Changing a nanobody against the thioesterase YigI

The target is the bacterial medium/long-chain acyl-CoA thioesterase YigI: MNPPQTLPPYAHLLGCTIERTPDGVPELILPFADDVIGRPGFLHGGAIAGLLEVAAIAMLAHGLEEEGGGRIKPVTVTVDFMRGGRDHTTRAAARIVRLGRRIANVEAIAWQDDRDRPIAAARMTYRISRPEPVLSE

The starting nanobody, numbered sequentially along its chain, is: EVQLVESGGGVVQPGGSLRLSCVASRIISGISSIAWYRQTPGNQRDWLATITRRGSTKYADSVKGRFTVSRDNAKNTVYLQMNSLRPEDTALYYCRDVHRGYWGQGTLVTVSS

Structure prediction before any mutation:
């Protein structure tokens, strides 16, 4: 993602928006809409998985920006669907488990009414391509 | 598995100073932006300051000029120097690992005459 502040086109297709905490942590918001329905009254699993991926990339881009940026390419994404998403707004957020020079591990959750009872969780491995290093430490 | 432990809280008179410490146990990744928050009973946690791994800082307007955040990466420690303390600074102070989402247990600061 280069520049890292814009949401990818797929996030726009999903209808996602982004909120940030004062310390810059992104939270993704997906309104319920006909275009994201699976079975009647429930979100499609693909929409939830897409939301989780967007949240993970946004969080990793945030962490990379503090280190001079970098391109993010997915290697592995695993999604656990825990409960059906109802016809409510869905939120997603992520945390960086590890950020190495070339590999990052990120975890994300999606929830509706209660962040402590997520509807889905995901674990990701990303490859990072960093710009030429300028060590100023 | 990362633990954050705050220390340095206590009772101080108005106009006084305190230095809080946030010690991280072993760091597994190369990123650690640390933020300080505070909370009074019945209220949400208020963000105060953030310091990135490389030392860039940001402050909430309510504490700018009075509070300074700093870090010692060799000791895995972040400090919050609080000067010119006021009774409204009385709160439970937390540090947070911004990227991993971990909170410390908090340290109590009481500013009273």
């Amino acid at each position: 993602m280069n520049p890292p502040q814009t949401l990818p086109p797929y996030a726009h297709l999903l209808g996602c928006t982004i909120e940030r905490t004062p310390d810059g942590v992104p939270e993704l918001i997906l309104p319920f809409a006909d275009d994201v329905i699976g079975r009647p009254g429930f979100l499609h699993g693909g929409a939830i998985a897409g939301l989780l991926e967007v949240a993970a990339i946004a969080m990793l881009a945030h962490g990379l920006e503090e280190e001079g940026g970098g391109r993010i390419k997915p290697v592995t994404v695993t999604v656990d669907f825990m409960r059906g998403g109802r016809d409510h707004t869905t939120r997603a957020a992520a945390r960086i488990v590890r950020l190495g020079r070339r590999i990052a591990n990120v975890e994300a959750i999606a929830w509706q009414d209660d962040r402590d009872r997520p509807i889905a969780a995901a674990r990701m491995t990303y490859r990072i391509s960093r710009p030429e290093p300028v060590l100023s430490e | 598995e990362v633990q954050l432990v705050e220390s340095g809280g206590g009772v101080v008179q108005p106009g006084g100073s305190l230095r809080l410490s946030c010690v991280a146990s072993r760091i597994i990744s190369g990123i650690s932006s640390i933020a300080w928050y505070r909370q009074t009973p019945g209220n949400q946690r208020d963000w105060l300051a953030t310091i990135t791994r490389r030392g860039s800082t940001k402050y909430a307007d309510s504490v700018k000029g009075r509070f300074t955040v700093s870090r010692d990466n060799a000791k895995n420690t972040v400090y919050l120097q609080m000067n010119s303390l006021r009774p409204e600074d009385t709160a439970l102070y937390y540090c947070r690992d911004v990227h991993r989402g971990y909170w410390g247990q908090g340290t109590l600061v009481t500013v009273s005459s």

Every effect described here comes from comparing modelled interfaces, so structures and outcomes alike are computed rather than measured.

Problem. The starting nanobody is the first template, the design on which a mutant is built and against which it is judged. Its R100, in CDR3, only grazes target R95, I96 and V97. What does R to L at position 100 do?

Solution. The change is predicted to be severely damaging, and the template stays. The mutant cannot be placed reliably on the target, and arginine's faint contacts do not explain so large a loss.

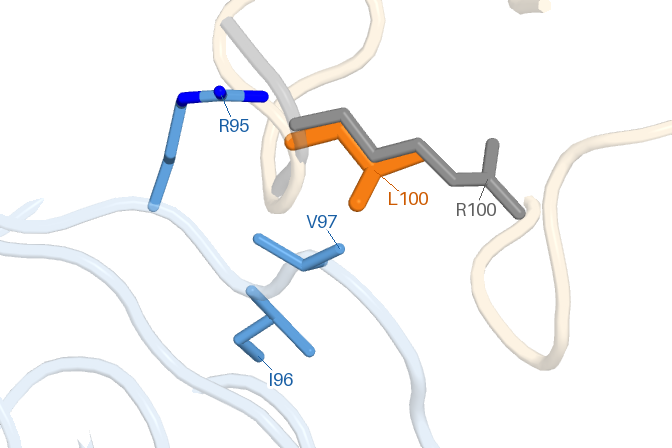
R to L at position 100, with the old side chain gray, the new one orange, and target R95, I96 and V97 blue. The close-ups each come from a single predicted structure, whose polar contacts are dashed; the text counts only contacts that most of the models share.

Problem. Binder I28, in CDR1, has no consistent contact with the target. How does I to L at position 28 fare?

Solution. It is predicted to be tolerated, with about the same result as the template, and is not carried forward. Leucine finds no steady partner either, so the interface probably has little to distinguish two such similar side chains.

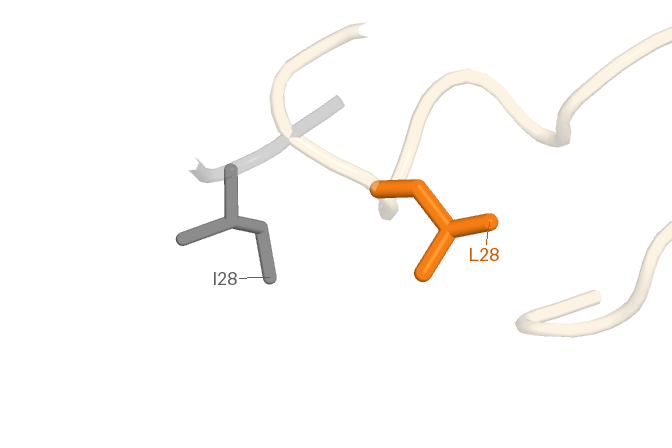
I to L at position 28, with the old binder laid onto the new pose and no target residue near enough to draw.

Problem. In CDR1, binder S29 brushes target L99. What follows from S to G at position 29?

Solution. This mutant is predicted to be advantageous and becomes the template. Glycine makes no lasting contact, and binder H99 stops resting against target M59. The contacts do not explain the gain, though glycine's flexibility may let the loop settle more comfortably.

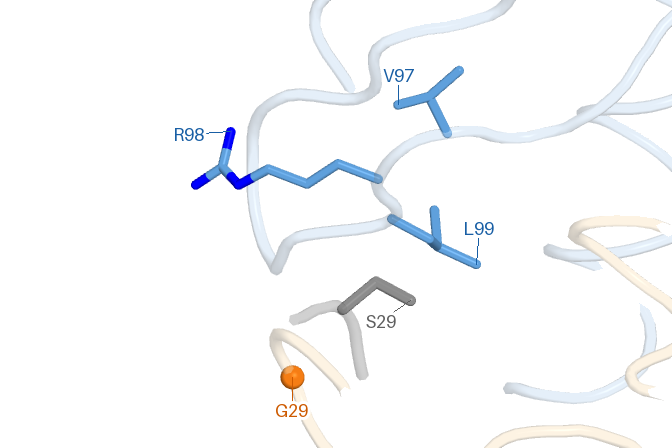
S to G at position 29, beside target V97, R98 and L99.

Problem. Binder R54, in CDR2, lies against target E67. What is the effect of R to Y at position 54?

Solution. The effect is predicted to be damaging, so arginine stays. Tyrosine lies against both target E66 and E67, but that extra contact probably does not repay the loss of a positive charge beside two glutamates.

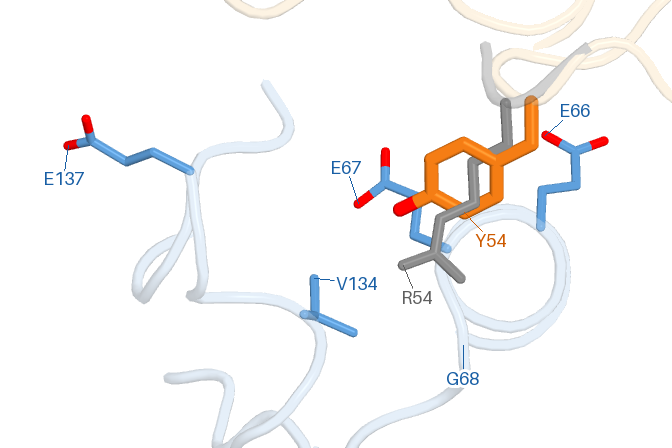
R to Y at position 54, with target residues including E66, E67 and G68.

Problem. Binder I34, in CDR1, has no regular partner on the target. Does I to V at position 34 matter?

Solution. It is predicted to be advantageous, and V34 joins G29 in the template. Valine has no regular partner either, so contacts offer no explanation. A side chain one carbon smaller might adjust how the nanobody supports its loops.

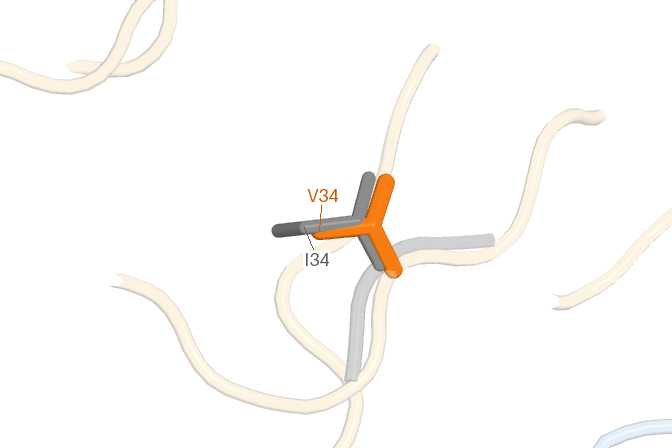
I to V at position 34, with no target residue close enough to show.

Problem. In the present template, binder G29 just reaches target R98. What happens with G to D at position 29?

Solution. Aspartate is predicted to be advantageous, and the template now carries D29 and V34. The new side chain lies against target R98 and forms a salt bridge with it. Binder R53 also gains contact with target L99 and a hydrogen bond to its backbone, while coming near the like charge of target R130. The new charge pair plausibly anchors CDR1 and helps seat CDR2.

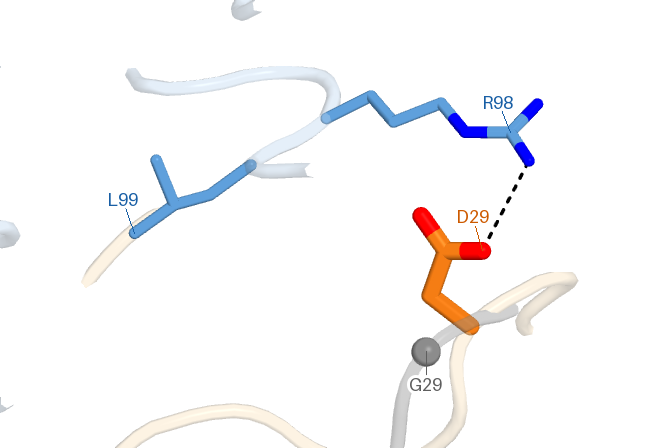
G to D at position 29, next to target R98 and L99.

Problem. Binder H99, in CDR3, hydrogen bonds to target E66 and rests on target I96, with which it also shares a backbone-to-backbone hydrogen bond. How does H to N at position 99 compare?

Solution. The mutant is predicted to be damaging and is set aside. Asparagine keeps both interactions with I96 but loses the bond to E66, and binder R53 lets go of target L99. The shorter side chain seems unable to link the target's strand to its helix.

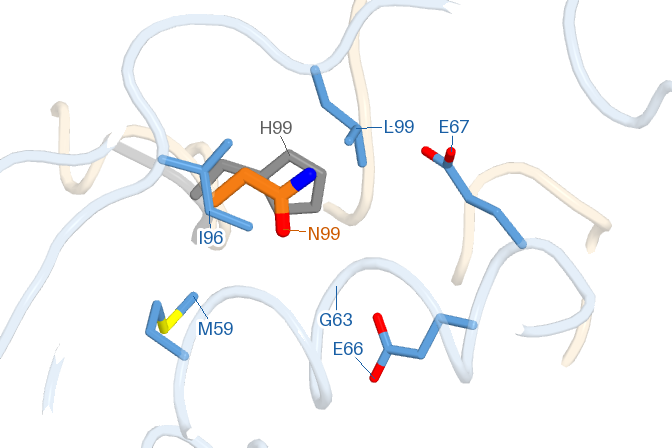
H to N at position 99, among target residues including E66, I96 and L99.

Problem. Binder H99 again starts between target E66 and I96. What about H to R at position 99?

Solution. Arginine is predicted to be strongly damaging, and histidine remains. The mutant keeps the I96 interactions and forms salt bridges with target E66 and E67, yet binder R53 loses target L99. Fitting in the longer side chain may shift the binder, at a cost that the new salt bridges do not cover.

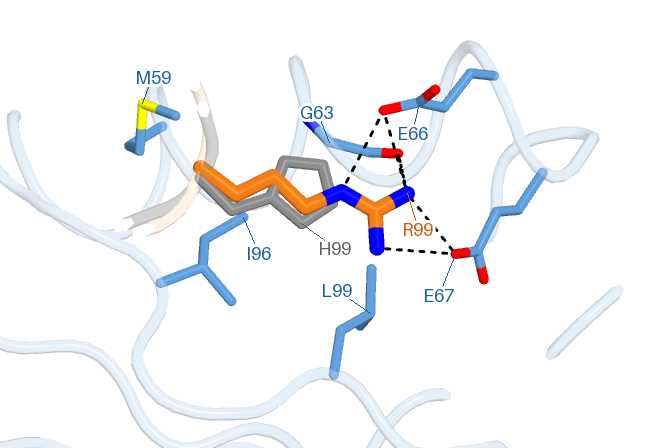
H to R at position 99, with target E66, E67 and I96 among the residues shown.

Problem. Binder R53, in CDR2, forms a salt bridge with target E67, lies against target L99 and bonds to its backbone, and sits near target R130. What comes of R to W at position 53?

Solution. The change is predicted to be highly damaging and is dropped. No dependable arrangement of the complex emerges. Tryptophan removes any repulsion from R130, but it cannot form the salt bridge, and its rigid ring probably fits poorly.

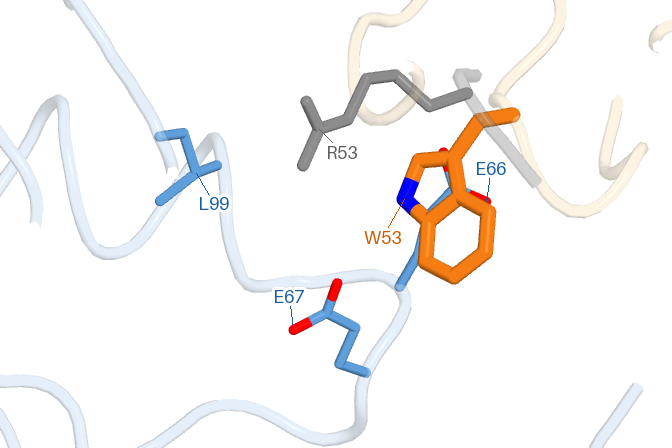
R to W at position 53, near target E66, E67 and L99.

Problem. Binder S33, in CDR1, hydrogen bonds to target E66. How does the design respond to S to R at position 33?

Solution. This is predicted to be very damaging, so serine stays. Arginine forms a salt bridge with E66, presses against it and target H62, and bonds to the backbone of target D23. Binder T50 gains contact with D23, and binder H99 with target M59 and G63, but binder R53 loses target L99. The added bulk likely pushes the nanobody into a poorer position despite the new contacts.

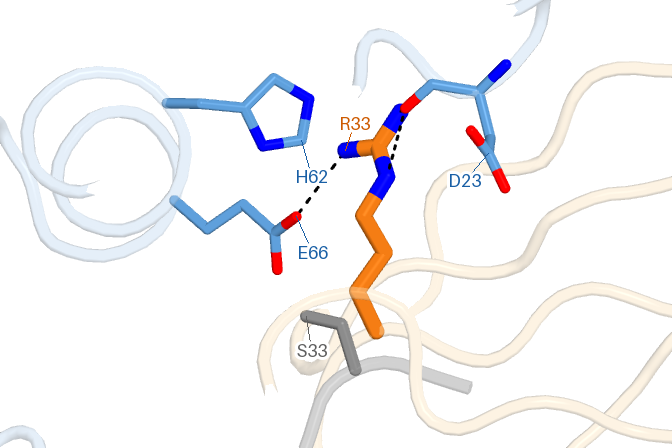
S to R at position 33, with target D23, H62 and E66.

Problem. Binder R53 spans target E67 and L99 in the template. What does S in its place, R to S at position 53, bring?

Solution. The mutant is predicted to be severely damaging and is not kept. Serine only skims E67, without the salt bridge or the L99 contacts. Since a small replacement fares badly as well as a bulky one, arginine's combination of reach and charge appears to matter.

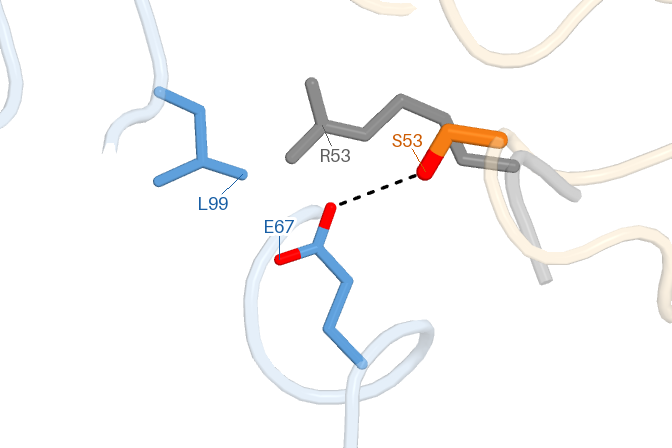
R to S at position 53, beside target E67 and L99.

Problem. Binder T52, in CDR2, sits against target E66. What is expected of T to Q at position 52?

Solution. Glutamine is predicted to be strongly damaging, leaving the template as it is. It still touches E66, and binder H99 gains contact with target G63, but neighbouring binder R53 parts from target L99. A longer side chain here may displace CDR2.

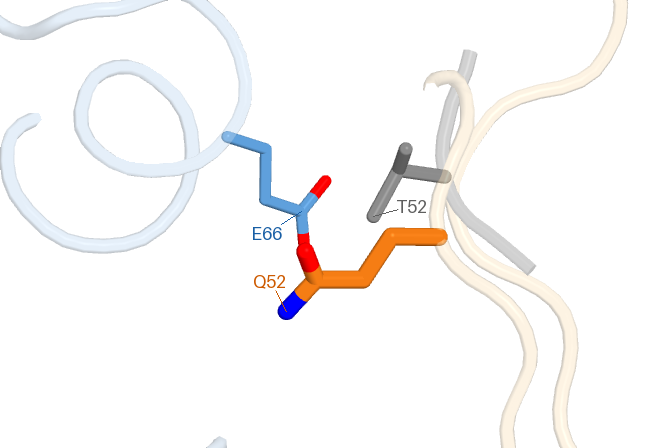
T to Q at position 52, next to target E66.

Problem. Binder H99 meets target E66 through its side chain, while its backbone pairs with that of target I96. How does H to G at position 99 turn out?

Solution. It is predicted to be highly damaging and is discarded. The mutant has no convincing placement on the target. Removing the side chain and loosening the loop may undermine even the backbone pairing, which asparagine and arginine both preserve.

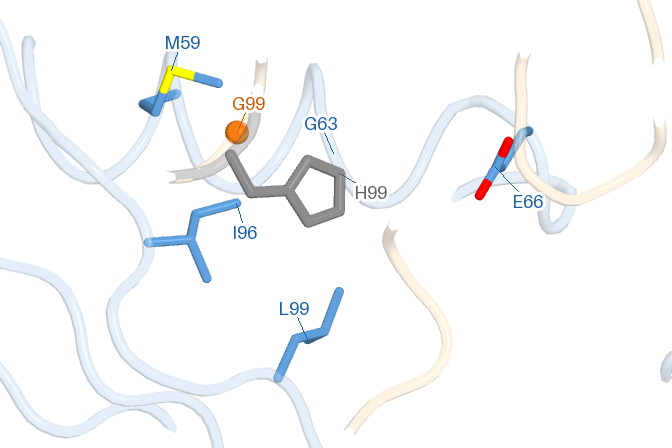
H to G at position 99, with target residues including G63, E66 and I96.

Problem. Binder R54 now lies against target E67 and hydrogen bonds to its backbone, with target R130 nearby. What results from R to K at position 54?

Solution. Lysine is predicted to be damaging, and arginine is retained. The new residue only brushes target E66, E67 and G68. Binder H99 gains contact with target G63, while binder R53 loses target L99. Taken with the tyrosine mutant, this suggests that charge alone is insufficient and that arginine's hydrogen-bonding guanidinium group also counts.

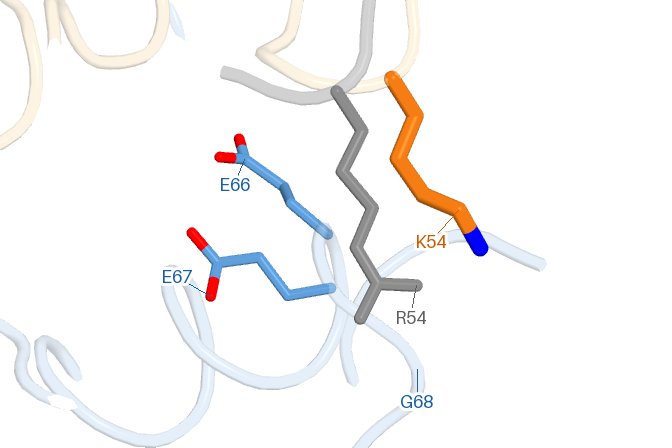
R to K at position 54, near target E66, E67 and G68.

Problem. Binder A35, in CDR1, rests against target D23. What does A to R at position 35 do?

Solution. The change is predicted to be very damaging, so alanine stays. The complex takes no reliable shape. Although arginine could in principle pair with aspartate, there is probably too little room where a methyl group already reaches the target.

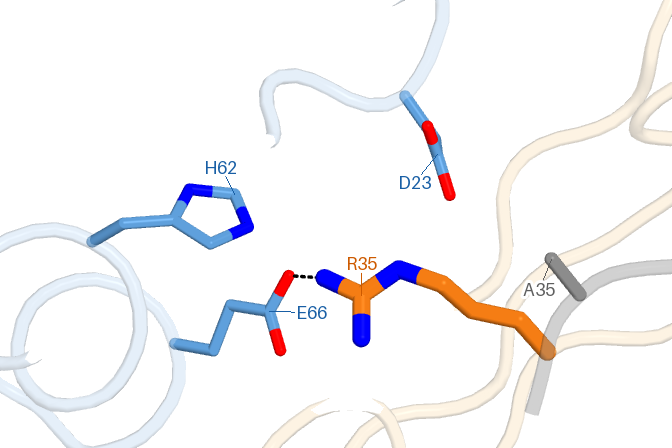
A to R at position 35, with target D23, H62 and E66.

Problem. In this template, binder R100 hydrogen bonds to the backbone of target V97. How does R to K at position 100 fare?

Solution. Though chemically modest, it is predicted to be severely damaging and is not adopted. Lysine merely grazes target R95, I96 and V97, and the hydrogen bond is gone. Binder H99 picks up target G63, and binder R53 no longer lies snugly against target L99. Arginine's length and bonding geometry seem to be needed beyond its charge.

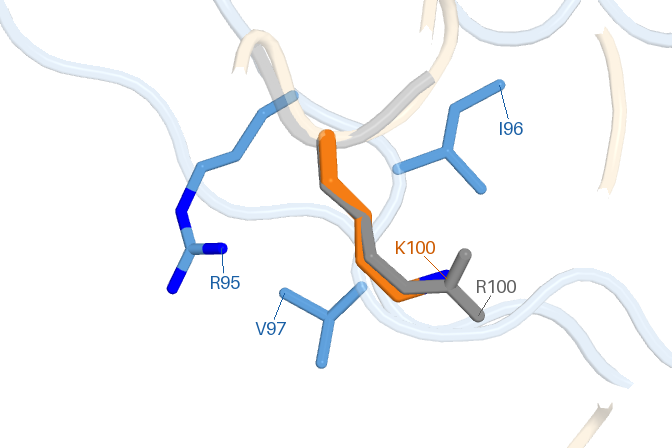
R to K at position 100, beside target R95, I96 and V97.

Problem. Starting again from binder R100 and its bond to the backbone of target V97, what follows from R to W at position 100?

Solution. Tryptophan is predicted to be strongly damaging, and the template is unchanged. As with leucine, no trustworthy placement is found. All the replacements tried here are consistent with a site that prefers a guanidinium group against the target's backbone.

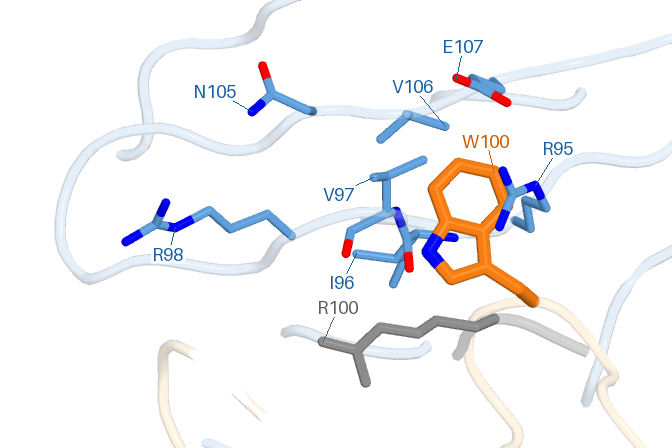
R to W at position 100, with the mutant laid onto the earlier design's pose near target residues including R95, I96 and V97.

Problem. The hydroxyl of binder S33 bonds to target E66. What is the effect of S to V at position 33?

Solution. The mutant is predicted to be highly damaging and is left behind. Valine makes no steady contact. Binder R53 and R54 form new hydrogen bonds with E66 that involve backbone atoms, but binder T52 loses E66 and R53 loses target L99. Without the hydroxyl, CDR2 appears to settle differently around the glutamate. Together with the arginine mutant, this points to a need for a small polar residue.

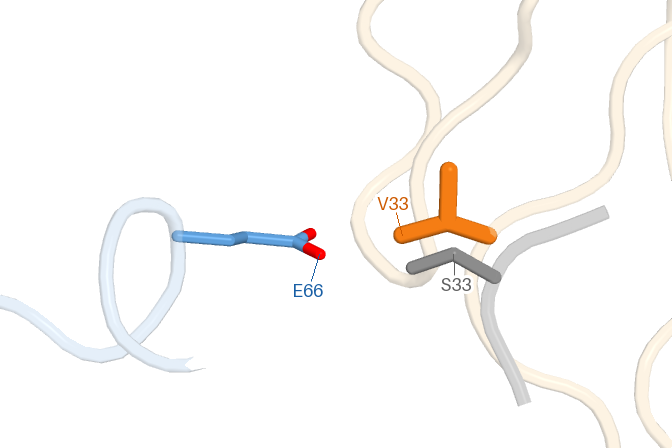
S to V at position 33, next to target E66.

The best design overall carries S to D at position 29, reached by way of glycine, and I to V at position 34. Together these changes are predicted to be strongly advantageous over the start, and the modelled interface is moderately confident.

Its sequence is: EVQLVESGGGVVQPGGSLRLSCVASRIIDGISSVAWYRQTPGNQRDWLATITRRGSTKYADSVKGRFTVSRDNAKNTVYLQMNSLRPEDTALYYCRDVHRGYWGQGTLVTVSS

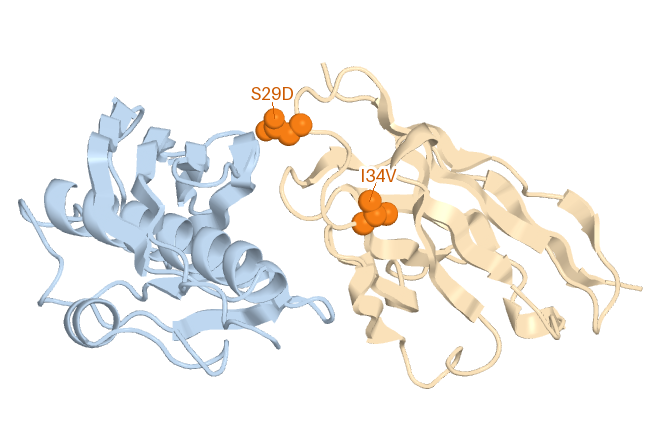
The whole final complex, with the target pale blue, the binder pale orange and the side chains that differ from the start as orange spheres.

The predictions favor a binder that holds both the target's acidic helix, at E66 and E67, and its strand from R95 to L99. Binder H99 and R53 link the two, with histidine joining target E66 to I96 and arginine joining target E67 to L99. Along the helix, the preferred binder residues are a small hydroxyl-bearing S33, a compact T52 and an arginine at 54. Along the strand, they are an acidic D29 facing target R98 and an arginine at 100 bonding to the backbone of target V97. Valine is favored over isoleucine at binder position 34, without steady contact of its own.

Binder A35, Y37 and W47 cover the target loop at P22 and D23, and binder Y102 bonds to target R95, although these aromatic residues are untested. The predictions disfavor longer side chains at binder positions 33, 35 and 52, a nonpolar one at 33, and the replacement of H99, R53, R54 or R100, even by lysine at the last two. Extra contacts are a poor guide when they come at the expense of binder R53's hold on target L99.